Student: What are the two sequences?

Tutor: The target is the nucleoid-associated protein EG849_04150 from Flavobacterium: MFGDLMGMMGKLKETQQKIEETKKRLDSVLIDEQSSDGLLKVTLTANRTVKSIEVDDSLLEDKEQLEDYLVLVMNKAIEKASKVNDAELGAVAQDGMPNIPGLDMFK

The starting binder is a nanobody, numbered sequentially rather than by an antibody scheme: QVQLVESGGGSVQAGGSLRLSCAASGVNGAFLVMGWFRQAPGKQREFVAAIFADGGTTYYADSVKGRFTITRDNAKNTMYLQMDSLKPEDTAVYYCNAFLFEKRVDVDEYWGQGTQVTVSS

In silico complex, binder last:
């Protein structure tokens, strides 16, 4: 009886540590995205940190065109990074969570 | 910022009763388990009682079974410890403890600052 409680609390602490480790590892997971024509390329981490932006010289001639490309490609990249982030963290939490009385009340 | 704040501590004679409260603020999730620990001077912190999110699954240290009752109010993010038939051995600082589950699947542990309970013979 008491051992079941301490076992569950220990598992929660382990899962917390695994989540923290995964968040740090996601800083090294790179997400690449680009415009359909390849003229704008961006790289983010799975934590949504921008690592690089590569702009083809042809986009430098029209400021509004470049700005439109940036909005589209960056939003697409952020969405892709967020999907990877959610999947990685969700898997760690699901695998590590003990059976907790009442947990499904919060889903 | 999540904070756990204990209240209800004080001094009482042996055989008396106290009710501790632990109120949570800044919560953006749900508590999986909440509990009480205590620490007497010169001793290690020891487990007292815990209650899970269902409000009905509880655990007690052997030294307090039958005398202490833990409850929680999920709507208020508050838990309570009813302490009856108090003994001088129950004298300690009582700490609120909780594990929070946030919607991004984060699990975090929190502690209160403690409330003094003193039981005189």
């Amino acid at each position: 009886m008491f051992g079941d409680l301490m076992g569950m609390m220990g598992k929660l602490k382990e899962t917390q540590q695994k989540i923290e480790e995964t968040k740090k590892r996601l800083d090294s997971v790179l997400i690449d995205e680009q415009s359909s024509d390849g003229l704008l390329k961006v790289t983010l981490t799975a934590n949504r940190t921008v690592k690089s932006i590569e702009v083809d010289d042809s986009l430098l001639e029209d400021k509004e065109q470049l700005e439109d490309y940036l909005v589209l490609v960056m939003n697409k990249a952020i969405e892709k990074a967020s999907k990877v982030n959610d999947a990685e963290l969700g898997a760690v939490a699901q695998d590590g969570m003990p059976n907790i009385p009442g947990l499904d009340m919060f889903k | 910022q999540v904070q756990l704040v204990e209240s209800g501590g004080g001094s009482v004679q042996a055989g008396g009763s106290l009710r501790l409260s632990c109120a949570a603020s800044g919560v953006n999730g749900a508590f999986l388990v909440m509990g009480w620990f205590r620490q007497a001077p010169g001793k290690q912190r020891e487990f007292v009682a815990a209650i899970f999110a269902d409000g009905g699954t509880t655990y007690y240290a052997d030294s307090v079974k039958g005398r202490f009752t833990i409850t929680r109010d999920n709507a208020k993010n508050t838990m309570y410890l009813q302490m009856d038939s108090l003994k001088p051995e129950d004298t300690a600082v009582y700490y609120c403890n909780a594990f929070l589950f946030e919607k991004r699947v984060d699990v975090d542990e929190y502690w209160g600052q403690g409330t003094q309970v003193t039981v005189s013979s």

All structures and binding outcomes here come from a prediction model, with nothing measured.

Student: Where does the nanobody sit?

Tutor: On a largely hydrophobic surface of helices and loops. Its framework and CDR2 cover target F2, L5 and M8, while CDR1 and CDR2 meet the loop running from target M97 to F106. CDR3 lies against target L12 and L89 and reaches polar K13, Q16 and K23. Each mutant is compared with the parent sequence, meaning the best design so far.

Student: What happens with L32M+Y59A+R104L+D106E?

Tutor: Computed binding goes down, and the mutant has no reliable pose. In the parent, CDR1's L32 touches target M97 and I100, CDR2's Y59 covers target M1, L5 and M8, and CDR3's D106 pairs with target K23. R104 has no stable partner. Losing the tyrosine ring could be costly, but the edits cannot be separated.

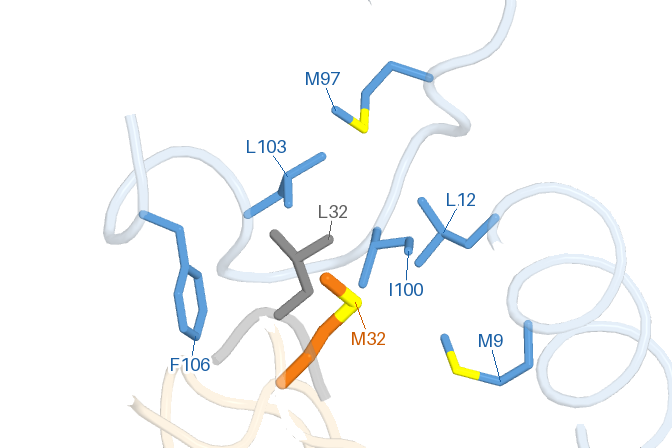
L32M near target M97 and I100, with the old side chain gray, the new one orange and target residues blue. These views use one predicted model apiece and draw its polar contacts as dashes; the text counts only contacts that most of the models share.

Student: And F99M alone?

Tutor: It ranks lower, with its placement uncertain. F99 in CDR3 lies against target M9, L12 and K13. Methionine is also hydrophobic, so the flat, rigid ring may be what matters here.

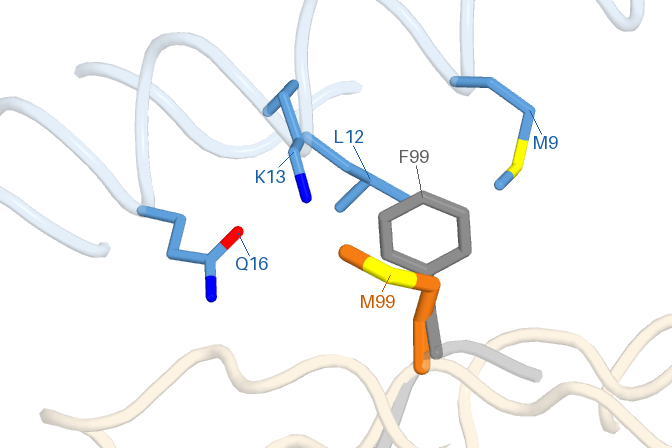
F99M beside target M9, L12, K13 and Q16.

Student: What about V33F in CDR1?

Tutor: It is predicted to be tolerated, ranking about level, so the parent stays. Valine only grazes target L12, whereas phenylalanine reaches target L5 and M9. Binder R104 also gains a hydrogen bond to the backbone of target K107, but binder F99 loses target M9. The gains and loss may cancel.

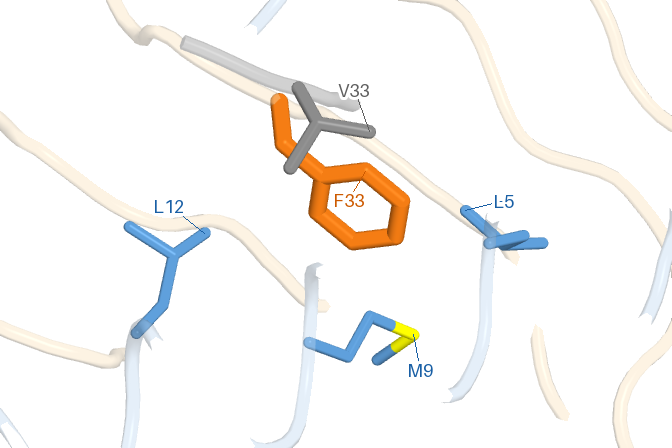
V33F with target L5, M9 and L12.

Student: How does V107D fare?

Tutor: Computed binding drops sharply, and no trustworthy pose emerges. This CDR3 valine rests on target L12 and M97, with its backbone hydrogen-bonded to target Q16. Aspartate would put a charge against greasy side chains, which probably explains the drop.

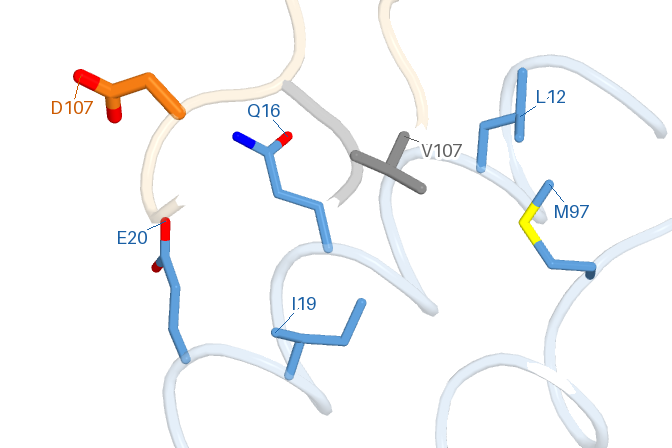
V107D, overlaid on the parent's pose, near target L12, Q16 and M97.

Student: What does L32F+F101I do?

Tutor: The pair ranks far lower, and its position is unresolved. Both original residues touch target M97, with L32 also reaching target I100 and CDR3's F101 reaching target L103. The replacements remain hydrophobic, which suggests that shape matters, though either could be responsible.

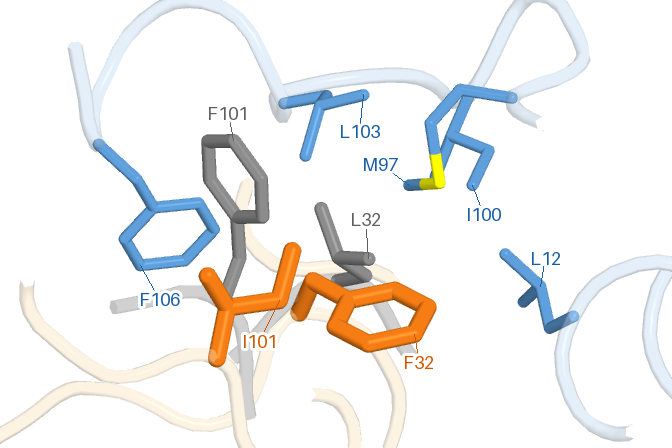
L32F+F101I among target M97, I100, L103 and F106.

Student: And N97V, at the base of CDR3?

Tutor: It is predicted to be severely damaging, leaving no dependable pose. N97 only brushes target M9, so its contacts do not explain this. It might help support the binder's own loop.

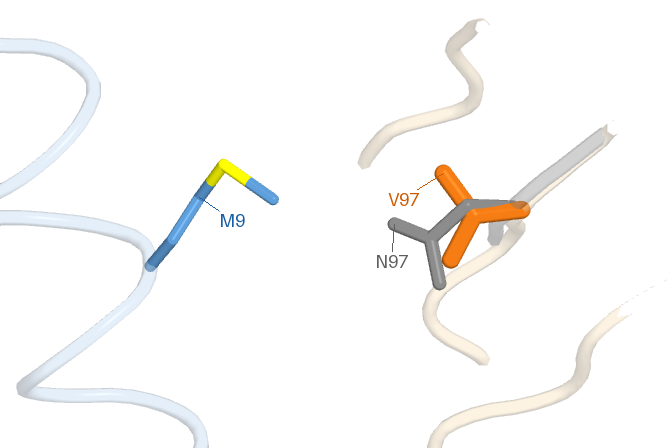
N97V, overlaid on the parent's pose, near target M9.

Student: What about D54F in CDR2?

Tutor: Computed binding falls steeply, and the model cannot settle on a placement. D54 sits against target P101. A ring might seem a natural partner for proline, but aspartate often stabilizes turns, and it may be shaping CDR2 here.

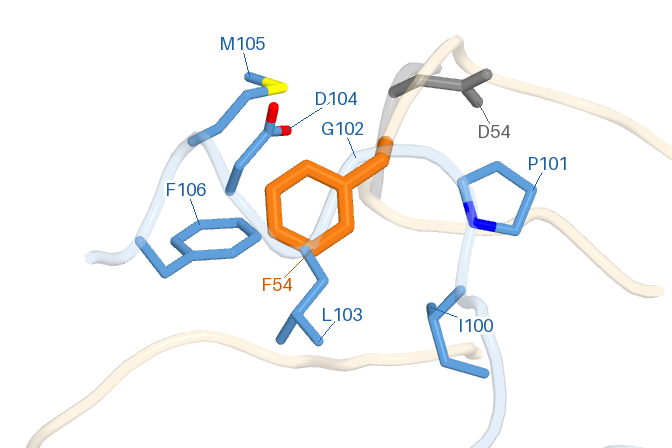
D54F, overlaid on the parent's pose, beside the target loop from I100 to F106.

Student: How about L32F+D108L?

Tutor: That mutant ranks lower, with an uncertain pose. CDR3's D108 hydrogen-bonds to target Q16 but sits near the like charge of target E20. Leucine removes both the possible repulsion and the side chain's ability to hydrogen-bond. Since L32F also alters the residue facing target M97 and I100, the cause is ambiguous.

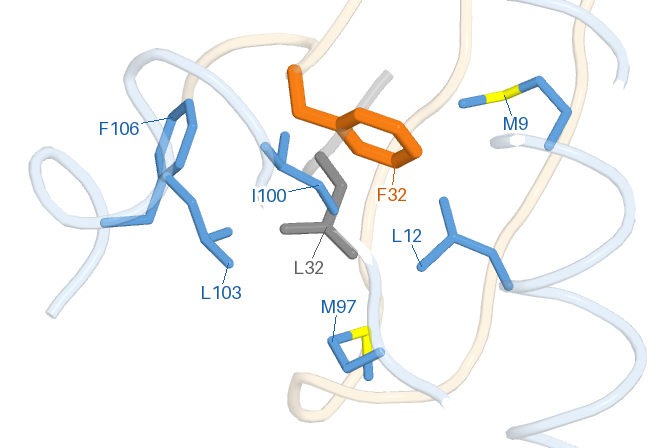
L32F near target M97, I100 and L103.

Student: What comes of L32Y+A53V+D54S+D106V?

Tutor: Computed binding goes down a long way, without a convincing pose. L32, A53 and D54 all meet the target's loop, with A53 against target G102 and F106, so bulkier residues at 32 and 53 may crowd it. Valine at 106 also cannot keep the salt bridge to target K23. No individual edit can be blamed.

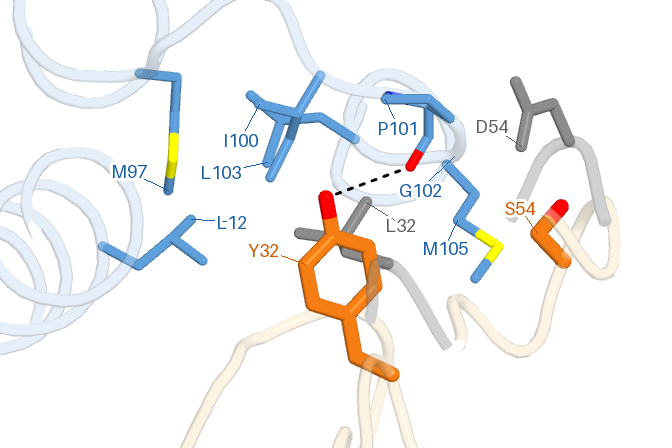
L32Y and D54S near target M97, I100 and P101.

Student: And V33L+V107L?

Tutor: This ranks higher and becomes the parent sequence. Position 33 goes from grazing target L12 to resting on target L5 and M9. L107 keeps target L12 and lies against target T15 and Q16, though valine's M97 contact and backbone bond to Q16 drop out. The longer side chains plausibly fill space along the helix better, but neither edit is tested alone.

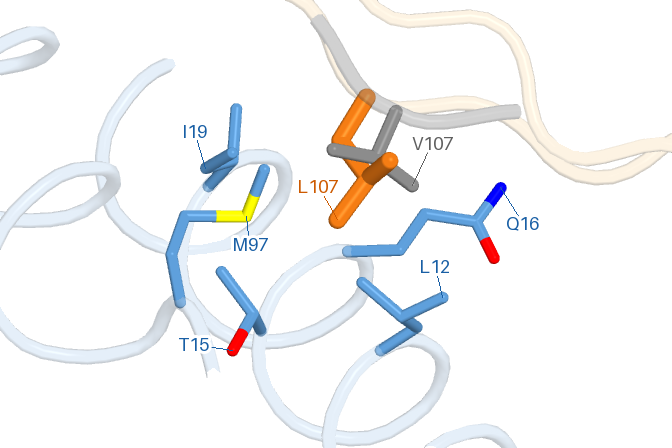
V107L with target L12, T15, Q16 and M97.

Student: From that parent, what does L33K+F52Y+A53S+D54E do?

Tutor: It is predicted to be highly damaging, and the placement becomes unreliable. Lysine brings charge to where L33 meets target L5 and M9. Tyrosine adds a hydroxyl where CDR2's F52 nestles among target L5, M8, I100 and P101, and the other edits alter its neighbors facing the target loop. Together they may make a greasy interface too polar.

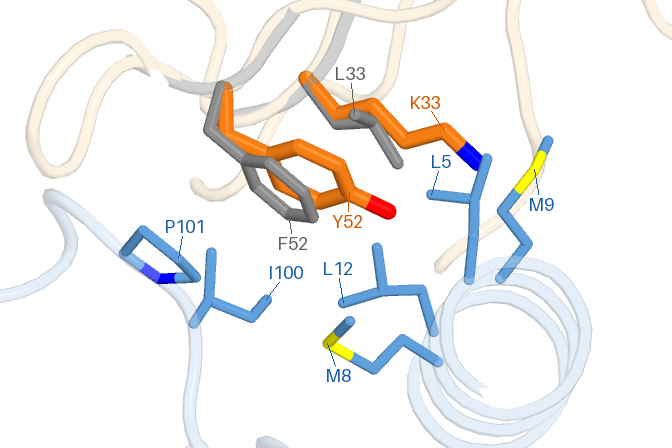
F52Y and L33K, overlaid on the parent's pose, near target L5, M8, M9 and I100.

Student: What about L32I+L107S?

Tutor: It ranks much lower and yields no firm pose. In this parent, L32 touches target L12, I100, L103 and F106, and isoleucine branches differently. Small, polar serine could hardly replace L107 against target L12, T15 and Q16. That would fit the V107D result, although L32I may contribute.

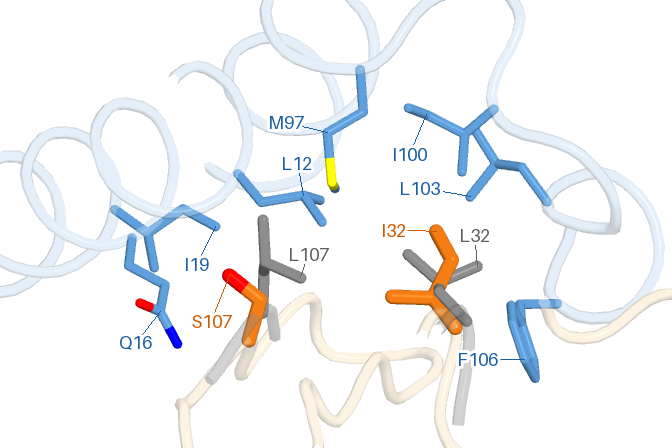
L32I+L107S near target L12, Q16, I100 and F106.

Student: How does F52W compare?

Tutor: Computed binding goes down. Tryptophan keeps target M8, I100 and P101 but loses target L5, and binder Y59 loses target M1. The larger ring seems to fit less well between the target's helix and loop.

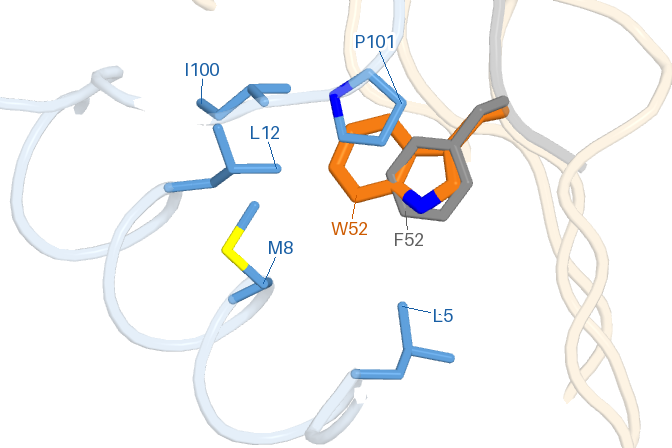
F52W among target L5, M8, I100 and P101.

Student: And F52Y+F101D?

Tutor: The mutant ranks far below the parent, with no credible pose. F101 here lies against target A93, M97, L103 and F106, an unwelcoming place for aspartate's charge. The new hydroxyl at 52 also enters hydrophobic surroundings, so both edits are suspects.

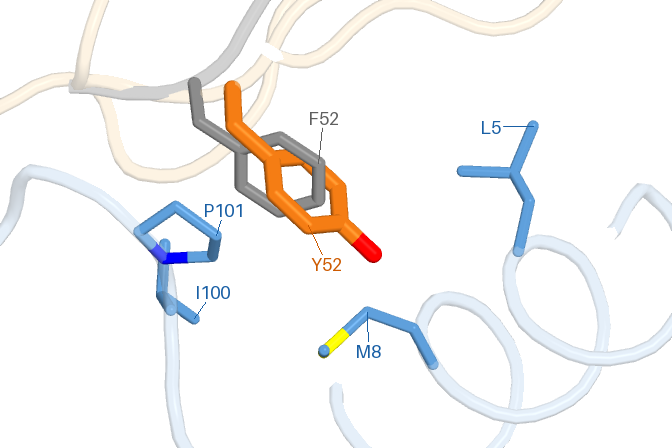
F52Y with target L5, M8, I100 and P101.

Student: What happens with F99W+R104G+V105F+D106N, all in CDR3?

Tutor: The set is predicted to be advantageous and becomes the parent sequence. W99 keeps target L12 and K13, exchanging M9 for Q16. Where valine touched target L89, F105 spreads across target D86, L89 and G90. R104 only skimmed target A93 and F106, but now the backbones of G104 and F105 hydrogen-bond to target K23. N106 replaces the salt bridge to that lysine with a hydrogen bond.

Elsewhere, binder L107 regains target M97, and both its backbone and binder D108 bond to target Q16. Binder F47 loses target M6, and binder F101 loses target L103 and F106. Glycine's flexibility may let the loop settle around the lysine, but the credit belongs to the whole set.

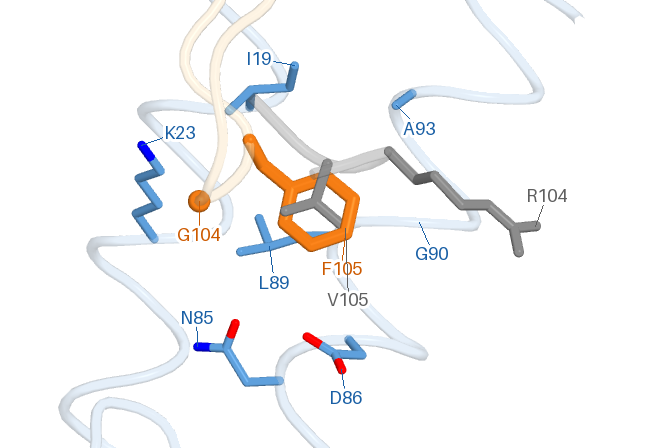
V105F and R104G near target K23, D86, L89 and G90.

Student: What about F31N in CDR1?

Tutor: Computed binding goes up, and this edit is carried forward too. Phenylalanine hardly touches target F106, and asparagine hardly touches target L103, so direct contact explains little. However, binder A53 gains target L103 and binder F101 recovers target F106. Removing the ring may let the target loop settle closer.

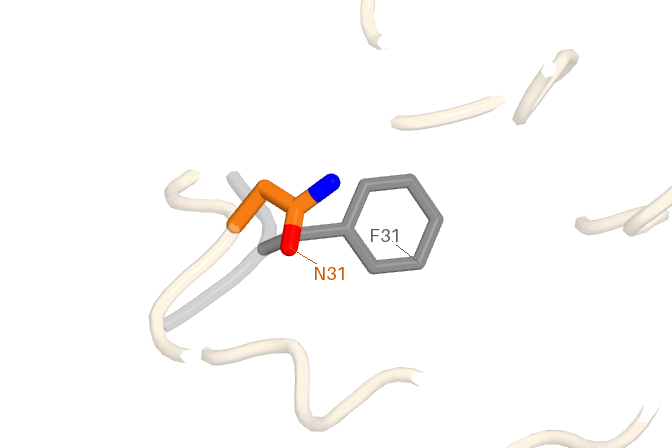
F31N, with no target residue close enough to be drawn.

Student: And F52V+N97L+G104F+D108Q?

Tutor: It ranks far lower, and its pose is in doubt, so the parent stays. Valine removes the ring lying among target L5, M8, I100 and P101. N97, at the edge of target M9, again becomes hydrophobic. G104, by now only grazing target K23, gains bulk, and the D108 partner of target Q16 changes. Any of these could contribute.

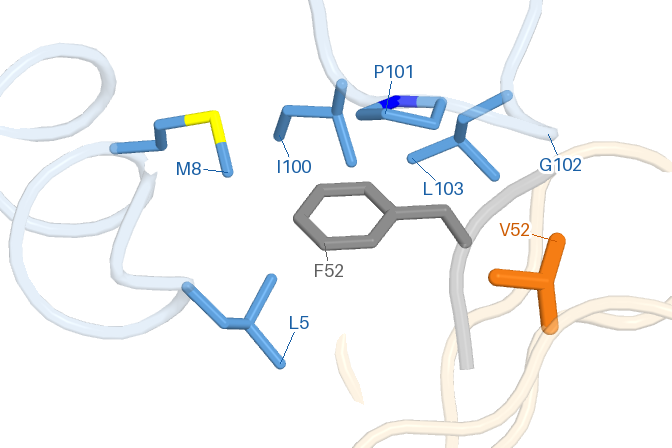
F52V near target L5, M8, I100 and P101.

Student: Which design is best overall?

Tutor: The one carrying F31N+V33L+F99W+R104G+V105F+D106N+V107L. It ranks far above the start, and its predicted interface is confident: QVQLVESGGGSVQAGGSLRLSCAASGVNGANLLMGWFRQAPGKQREFVAAIFADGGTTYYADSVKGRFTITRDNAKNTMYLQMDSLKPEDTAVYYCNAWLFEKGFNLDEYWGQGTQVTVSS

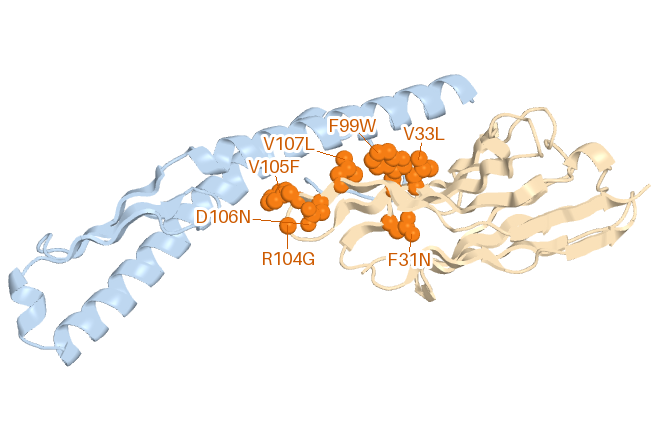
The final complex, with the target pale blue, the binder pale orange and side chains that differ from the start as orange spheres.

Student: So what does this target want from a binder?

Tutor: The predictions favor well-fitted hydrophobic side chains. Binder L33, F47, F52 and Y59 gather around target L5, with phenylalanine preferred over tryptophan at 52. Binder L32 and F101 meet the target's hydrophobic loop, where A53 and D54 form backbone hydrogen bonds with target P101. The best design has a large aromatic at 99 and leucine at 107 against target L12 and Q16, plus a ring at 105 over target L89.

Polar contacts center on target Q16, through binder D108 and the L107 backbone, and on target K23, through binder N106 and the F105 backbone. A salt bridge there appears dispensable. Asparagine is favored over phenylalanine at 31, and glycine at 104 belongs to the favored CDR3 set.

The predictions argue against aspartate at 107, methionine at 99, phenylalanine at 54 and valine at 97. Charge at 33 or 101 and replacements for L32 also look risky, although those appear only alongside other edits.